# Antibody variants against a gamma-glutamylcyclotransferase from the TACK group

Target: MSRREHAVLEGFRLEFNKISSQNPREGYANIVRDPESVVEGILYEIEESDLRKLDKFKGYPSHYRRTRVYVKLDNGERVEAITYIAQPEKVKSGLRPSKEYLSHLLRGSDLLSKEYCEKLKRIPTL

Starting antibody Fv, numbered sequentially along each chain: VH: EVQLQQSGAELVRAGSSVKMSCKASGYTFTDDYMNWVKQRPGQGLEWIGYINTDKGVSKYNEKFKGKTTLTVDKSSSTAYMQLRSLTSEDSAVYFCARTNSLTADNYFDYWGQGTTLTVSS VL: DIQMTQTTSSLSASLGDRVTISCRASQDILDNLNWYQQKPDGTVKLLIYYADILQSGVPSRFSGSGSGTDYSLTISNLEQEDIATYFCQQSLQFPWTFGGGTKLEIK

The two are predicted to dock like this:
């Protein structure tokens, strides 16, 4: 991974509604449509082999699929990016992330706004 | 069985208002965005807007802003669309159609049967 | 607004034919394209979403393809029940917009 920039995905909200095969109460990260929200994230430039590793980690295509989106960089530029979204049959309401899972996400949040990080810290966990 | 049952045909006078309904069954009503779509005779389809059925927050196509008010009644699993200041241009079939709010996908997976509105002078 | 164009408004074909319906977007829509079928009685169903994903319960003779600005719906082995008007729709940005429709008729 050679590129690492703060990026904003407009019109979506972060949810933890992708089911776990291990724990029926646990949810993994997903994005859902919400025109009044944004998702903050980090834009990476990666090799093809790294994409295949991410595919395996996400359980592509059975659990997640790839989708193309536009993200906005801090300079206002809009760039095309790939992200994962949960398959419709793998989402469920009422799930929560584990404390461990959320802490891993927060360790990668160094480029995100302070306000967004505080919002993430307030997400209820198992 | 997901079903969206719309209210019956309406014949109304120009200048008046009408409120039509879309009753949902067979799924959790508050897990959706309810969309409304207009089809004039011999014309294509126009997206009017949606309402978040849990929060009651609406988004409108700018073309229909001011003409249309979208509301929901969670206790009866019913979405409503009110059209005001009716003209002959409002004569059309109106569909309700849902989008799953638990996903990132934007498609209308279930449609109501349509409500025909006829505006007379 | 993103304009969606279906240049063929009416199409005639014979039973058993392979039929292709075209749709063009005024800009790249990143495969955010859906196909709907409207039967003569006015009922509407989703056929395909995200350009090429078949909706559950839709016969496999329907398929979608394309990318960027150019998309197609293909019906293989045309059946009587496929007589309908077909609409494409972009779901990348608001307002969501539809193509003008392609009415499929039997010769």
């Amino acid at each position: 991974m050679s590129r690492r920039e703060h990026a904003v995905l407009e019109g979506f909200r972060l949810e933890f509604n992708k089911i776990s095969s291990q724990n029926p109460r646990e949810g993994y990260a997903n994005i859902v449509r919400d025109p009044e929200s944004v998702v903050e994230g980090i834009l990476y430039e990666i090799e093809e082999s790294d994409l295949r590793k991410l595919d395996k980690f996400k359980g592509y295509p059975s659990h997640y699929r790839r989708t193309r989106v536009y993200v906005k960089l801090d300079n206002g530029e809009r760039v095309e990016a790939i992200t994962y979204i949960a398959q419709p049959e793998k989402v469920k309401s009422g799930l929560r992330p584990s404390k461990e899972y959320l802490s891993h996400l927060l360790r990668g949040s160094d480029l995100l706004s302070k306000e967004y990080c505080e919002k993430l810290k307030r997400i209820p966990t198992l | 069985e997901v079903q969206l049952q719309q209210s019956g045909a309406e014949l109304v006078r120009a200048g008046s208002s009408v409120k039509m309904s879309c009753k949902a069954s067979g799924y959790t009503f508050t897990d959706d965005y309810m969309n409304w779509v207009k089809q004039r005779p011999g014309q294509g389809l126009e997206w009017i807007g949606y309402i978040n059925t849990d929060k009651g927050v609406s988004k409108y196509n700018e073309k229909f802003k001011g003409k249309t008010t979208l509301t929901v009644d969670k206790s009866s699993s019913t979405a409503y669309m009110q059209l005001r200041s009716l003209t002959s241009e409002d004569s059309a079939v109106y569909f309700c159609a849902r989008t799953n709010s638990l996903t990132a996908d934007n498609y209308f997976d279930y449609w109501g049967q349509g409500t025909t509105l006829t505006v007379s002078s | 607004d993103i304009q969606m164009t279906q240049t063929t408004s009416s199409l005639s074909a014979s039973l058993g034919d392979r039929v292709t319906i075209s749709c063009r977007a005024s800009q790249d829509i990143l495969d955010n394209l859906n196909w709907y079928q409207q039967k003569p009685d006015g009922t509407v169903k989703l056929l395909i979403y995200y350009a090429d994903i078949l909706q559950s319960g839709v016969p496999s003779r329907f398929s979608g393809s394309g990318s960027g600005t150019d998309y197609s719906l293909t019906i293989s082995n045309l059946e009587q029940e496929d007589i309908a008007t077909y609409f494409c729709q972009q779901s990348l940005q608001f307002p969501w917009t539809f193509g003008g429709g392609t009415k499929l008729e039997i010769k």

All structures and outcomes here are computed predictions, and none has been checked by experiment.

## 1. Heavy D105L

Q: Heavy D105, in CDR-H3, forms a salt bridge with target R65. What happens with D105L?

A: The variant is inferior by the score, and the model cannot place it reliably on the target. Leucine has no charge to pair with arginine, which probably explains the decline. The starting design remains the running best.

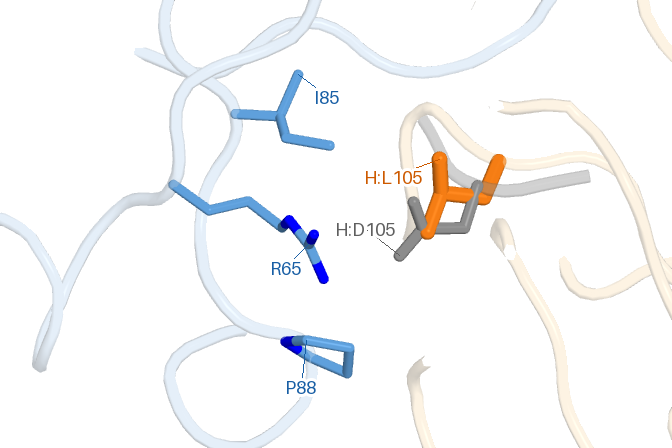
Heavy D105L near target R65, I85 and P88, with the old side chain in gray, the new one in orange and target residues in blue. Only one of the repeated predictions is pictured each time, with dashes for its possible hydrogen bonds; some don't hold up in repeat predictions, and the text doesn't count them.

## 2. Light Y50V

Q: Light Y50, in CDR-L2, lies against target R65 and T67 and hydrogen-bonds to T67 and the R68 backbone. How does Y50V fare?

A: It is less likely to bind, by the model, and is dropped. No dependable binding arrangement emerges. Valine lacks both the broad ring and the hydroxyl, so it presumably can neither cover this strand nor hydrogen-bond to it as tyrosine does.

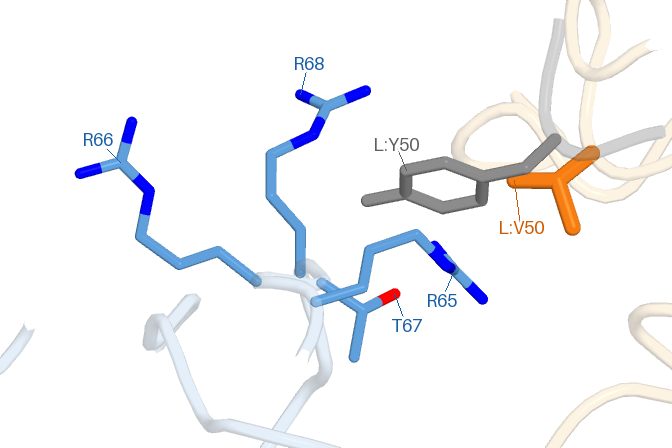
Light Y50V with target R65, R66, T67 and R68.

## 3. Heavy A104N

Q: Heavy A104, in CDR-H3, nestles against target F12, I31 and I85, while its backbone hydrogen-bonds to target R33. What does A104N do?

A: The substitution is predicted to be damaging, so alanine stays. The variant's placement is uncertain, but a larger, polar amide seems a poor match for a spot lined with hydrophobic side chains.

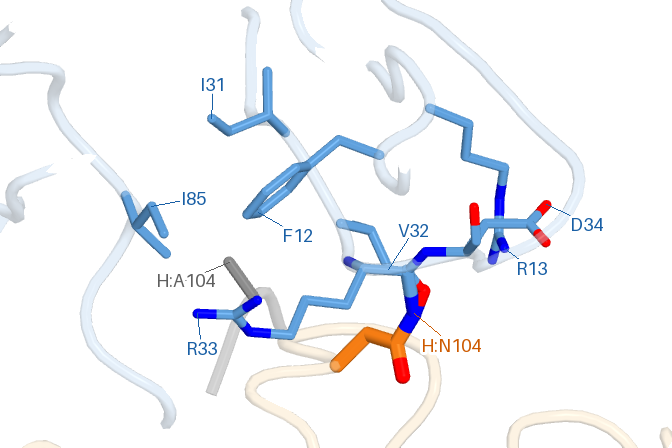
Heavy A104N among target residues including F12, I31, R33 and I85.

## 4. Light Q93E

Q: Light Q93, in CDR-L3, has no consistent contact with the target. Does Q93E matter?

A: This variant is superior by the score and becomes the running best. E93 makes no lasting contact either, though heavy Y33 now rests against target P35. Added negative charge may suit this arginine-rich face from a distance, but the contacts offer no direct explanation.

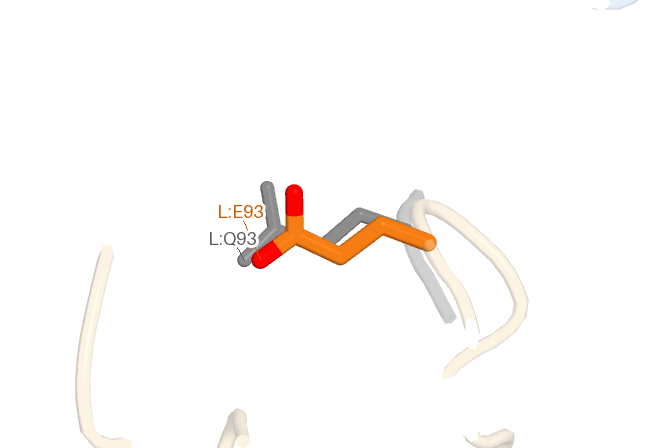
Light Q93E, with no target residue close enough to be drawn.

## 5. Light S91N

Q: In the running best, light S91 in CDR-L3 hydrogen-bonds through its backbone to target R33. What follows from S91N?

A: The model rates it less likely to bind, and serine is retained. N91 preserves the backbone bond, but heavy Y33 loses its contact with target P35. The new side chain may disturb its neighbours, although the cause is unclear.

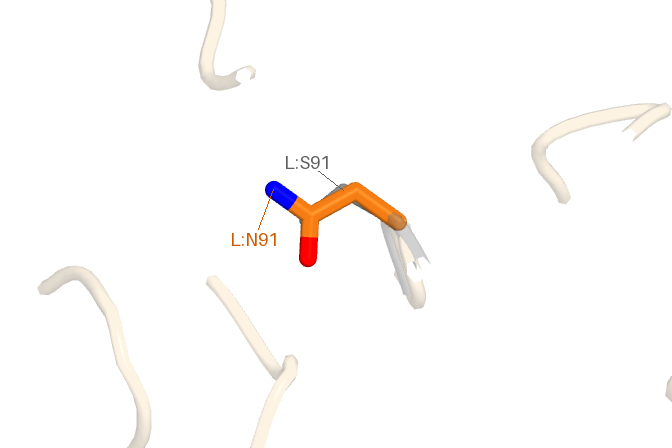
Light S91N, with no target residue near enough to appear.

## 6. Heavy D105P

Q: Heavy D105 still pairs with target R65. How does D105P compare?

A: It is far inferior by the score and is discarded. The model finds no convincing way to seat it. Like leucine, proline gives up the salt bridge. It also restricts the backbone and removes an amide hydrogen, which could distort CDR-H3 and explain the larger penalty.

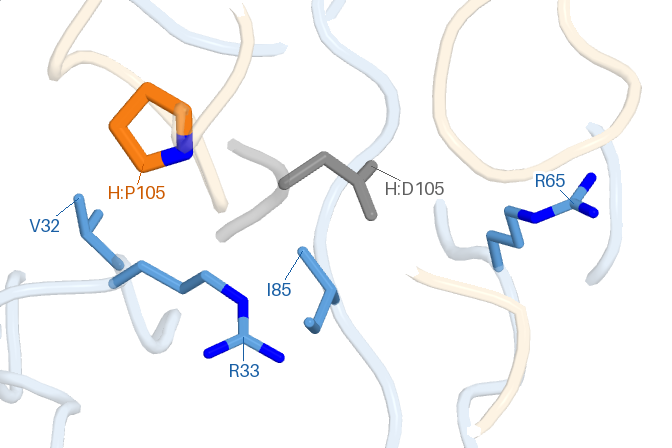
Heavy D105P with target V32, R33, R65 and I85.

## 7. Heavy A104W

Q: Heavy A104 touches target F12, I31 and I85 and bonds through its backbone to target R33. What is the effect of A104W?

A: The prediction is that it is severely damaging, and the running best stands. No trustworthy complex results. Tryptophan is largely hydrophobic, yet it loses out as asparagine did, suggesting that space here is too tight for either.

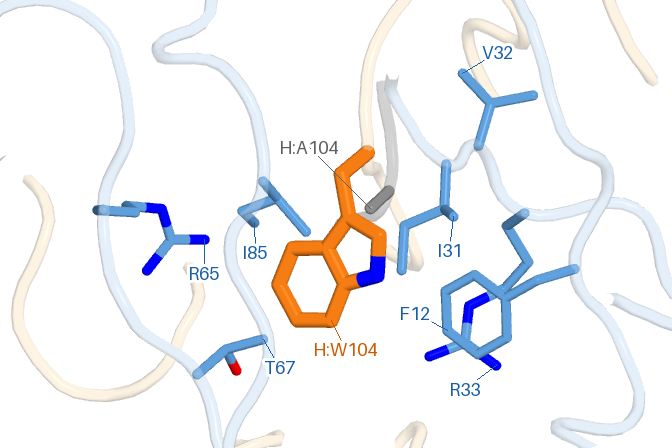
Heavy A104W among target residues including F12, I31, R33 and I85.

## 8. Heavy D31E

Q: Heavy D31, in CDR-H1, makes no regular contact with the target. What comes of D31E?

A: The variant is more likely to bind, by the model, and takes over as the running best, alongside light Q93E. E31 hydrogen-bonds to target S93, and heavy Y33 regains the bond to the target R33 backbone seen in the starting design. The charge is unchanged, so the benefit probably comes from the reach of one extra methylene.

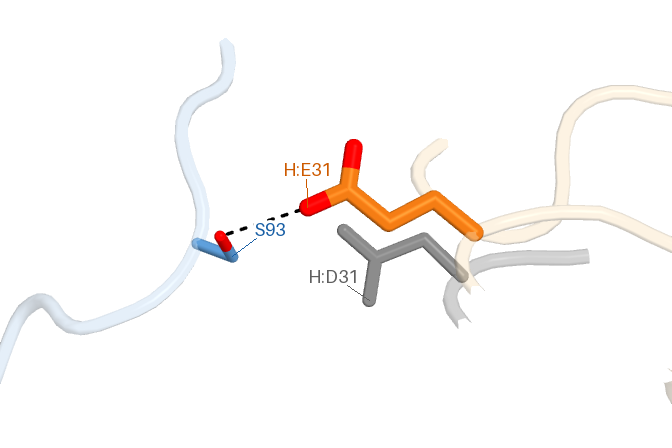
Heavy D31E with target S93.

## 9. Heavy L102R

Q: The backbone of heavy L102, in CDR-H3, hydrogen-bonds to target N17. How does L102R perform?

A: By the score it is inferior, so leucine stays. R102 only grazes target V32, and the bond to target N17 disappears. Heavy E31 loses target S93, while heavy Y33 trades its bond to the target R33 backbone for contacts with target D34 and E36. Heavy K55 also moves away from the like charge of target R13, but that does not rescue the variant. The long, charged arginine seems to shift this side of the interface.

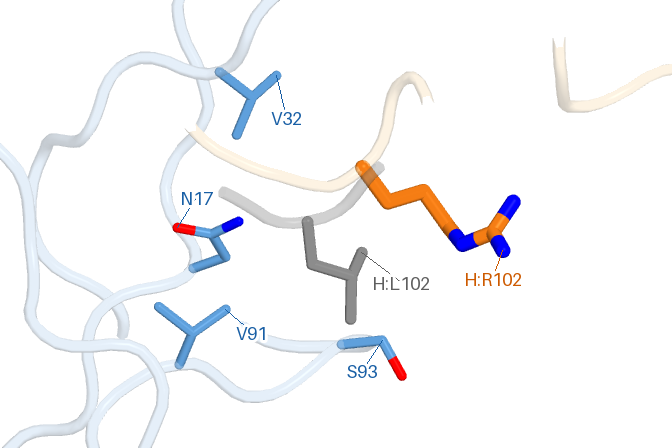
Heavy L102R with target N17, V32, V91 and S93.

## 10. Light S91E

Q: Light S91 has its backbone bond to target R33. What does S91E bring?

A: It is predicted to be tolerated, with no real gain, and is not carried forward. E91 merely brushes target R33 and forms no salt bridge, while light Y50 loses its hydrogen bond to target T67. Asparagine kept the backbone bond and fared worse, so that bond alone does not explain the outcomes here.

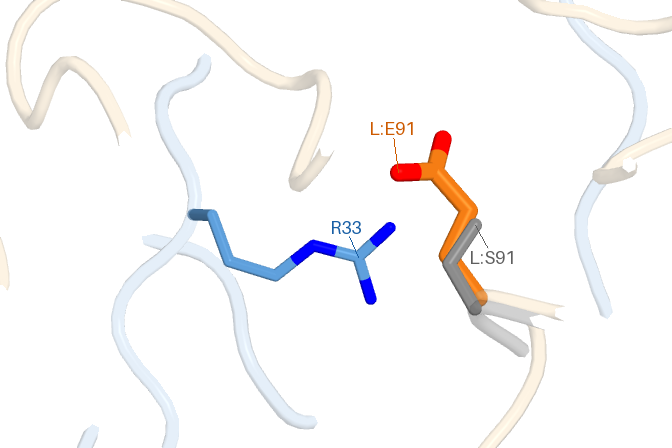
Light S91E with target R33.

## 11. Light L30Y

Q: Light L30, in CDR-L1, sits against target R68, V69, Y70 and E80. What happens with L30Y?

A: The variant is much less likely to bind, by the model, and is set aside. Its position on the target cannot be established with confidence. Leucine already meets four residues, and a longer, rigid ring may not fit the same space.

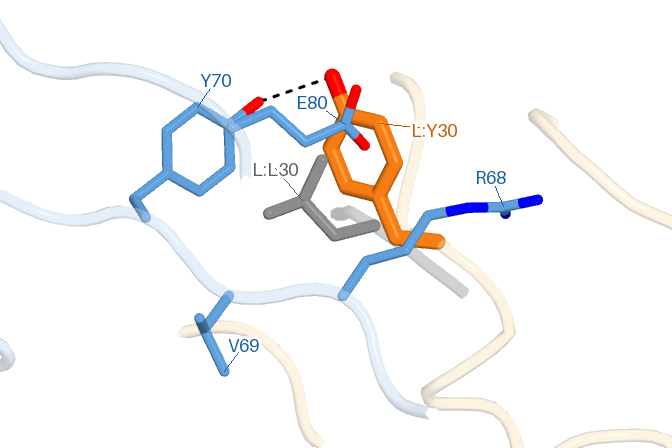
Light L30Y with target R68, V69, Y70 and E80.

## 12. Heavy N106W

Q: Heavy N106, in CDR-H3, leans on target R33. How does N106W fare?

A: It is predicted to be strongly advantageous and joins the two earlier substitutions in the running best. W106 contacts both target R33 and P35, although heavy A104 no longer touches target I31. A broad indole ring can lie against both arginine and proline, and that wider coverage is the likely source of the gain.

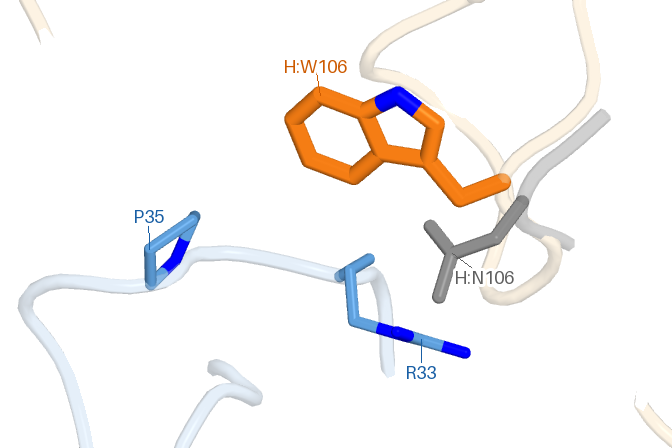
Heavy N106W with target R33 and P35.

## 13. Heavy L102I

Q: Heavy L102 bonds through its backbone to target N17. What does L102I do?

A: The score is essentially unchanged, and the running best keeps leucine. I102 preserves the bond and adds contact with target V91, while heavy A104 loses target F12. These changes may offset each other. Unlike arginine, a hydrophobic residue of similar size appears to leave the loop's hold on target N17 intact.

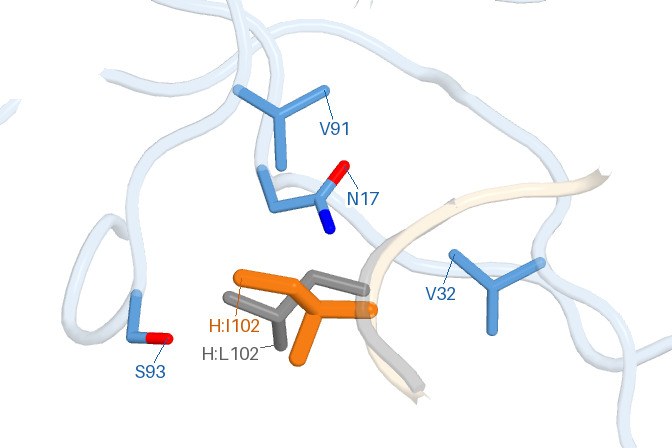
Heavy L102I with target N17, V32, V91 and S93.

## 14. Heavy Y107Q

Q: Heavy Y107, in CDR-H3, only skims target P88. What is the result of Y107Q?

A: The substitution is predicted to be tolerated but brings no advantage, so it is not adopted. Q107 has no persistent target contact. The tyrosine ring probably contributes little to the interface.

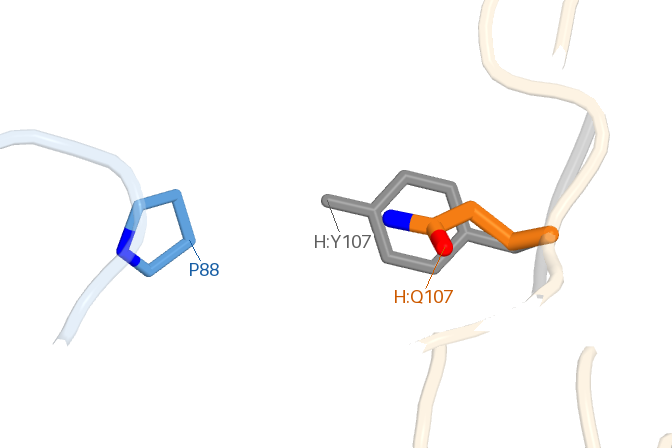
Heavy Y107Q with target P88.

## The overall best design

The best design carries heavy D31E/N106W and light Q93E. It is far superior to the starting design by the score, and its interface is predicted with confidence.

Final sequence: VH: EVQLQQSGAELVRAGSSVKMSCKASGYTFTEDYMNWVKQRPGQGLEWIGYINTDKGVSKYNEKFKGKTTLTVDKSSSTAYMQLRSLTSEDSAVYFCARTNSLTADWYFDYWGQGTTLTVSS VL: DIQMTQTTSSLSASLGDRVTISCRASQDILDNLNWYQQKPDGTVKLLIYYADILQSGVPSRFSGSGSGTDYSLTISNLEQEDIATYFCQQSLEFPWTFGGGTKLEIK

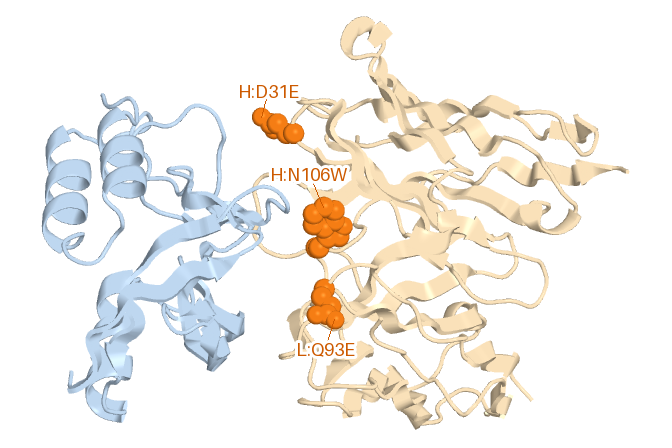
The whole final complex, with the target in pale blue, the binder in pale orange and the side chains that differ from the start as orange spheres.

## What this target wants from a binder

Around target R33 and P35, the predictions favor aromatic coverage, with tryptophan at heavy 106 giving the largest gain. Heavy Y33, heavy Y50 and light F94 also meet target P35, while the backbones of heavy T103 and A104 hydrogen-bond to target R33. Heavy 104, beside target F12 and I85, does best as a small alanine.

Along the target strand from R65 to Y70, the model favors aspartate at heavy 105 for R65, tyrosine at light 50 for packing and hydrogen bonding, and leucine at light 30. Light D28 and D31 pair with target R68, though neither is varied here.

Elsewhere, the predictions prefer glutamate at heavy 31, reaching target S93, and at light 93, for less clear reasons. Heavy 102 accepts leucine or isoleucine, and heavy 107 does not need its ring.

They argue against removing the acid at heavy 105, shrinking light Y50, enlarging heavy A104 or light L30, and placing arginine at heavy 102 or asparagine at light 91.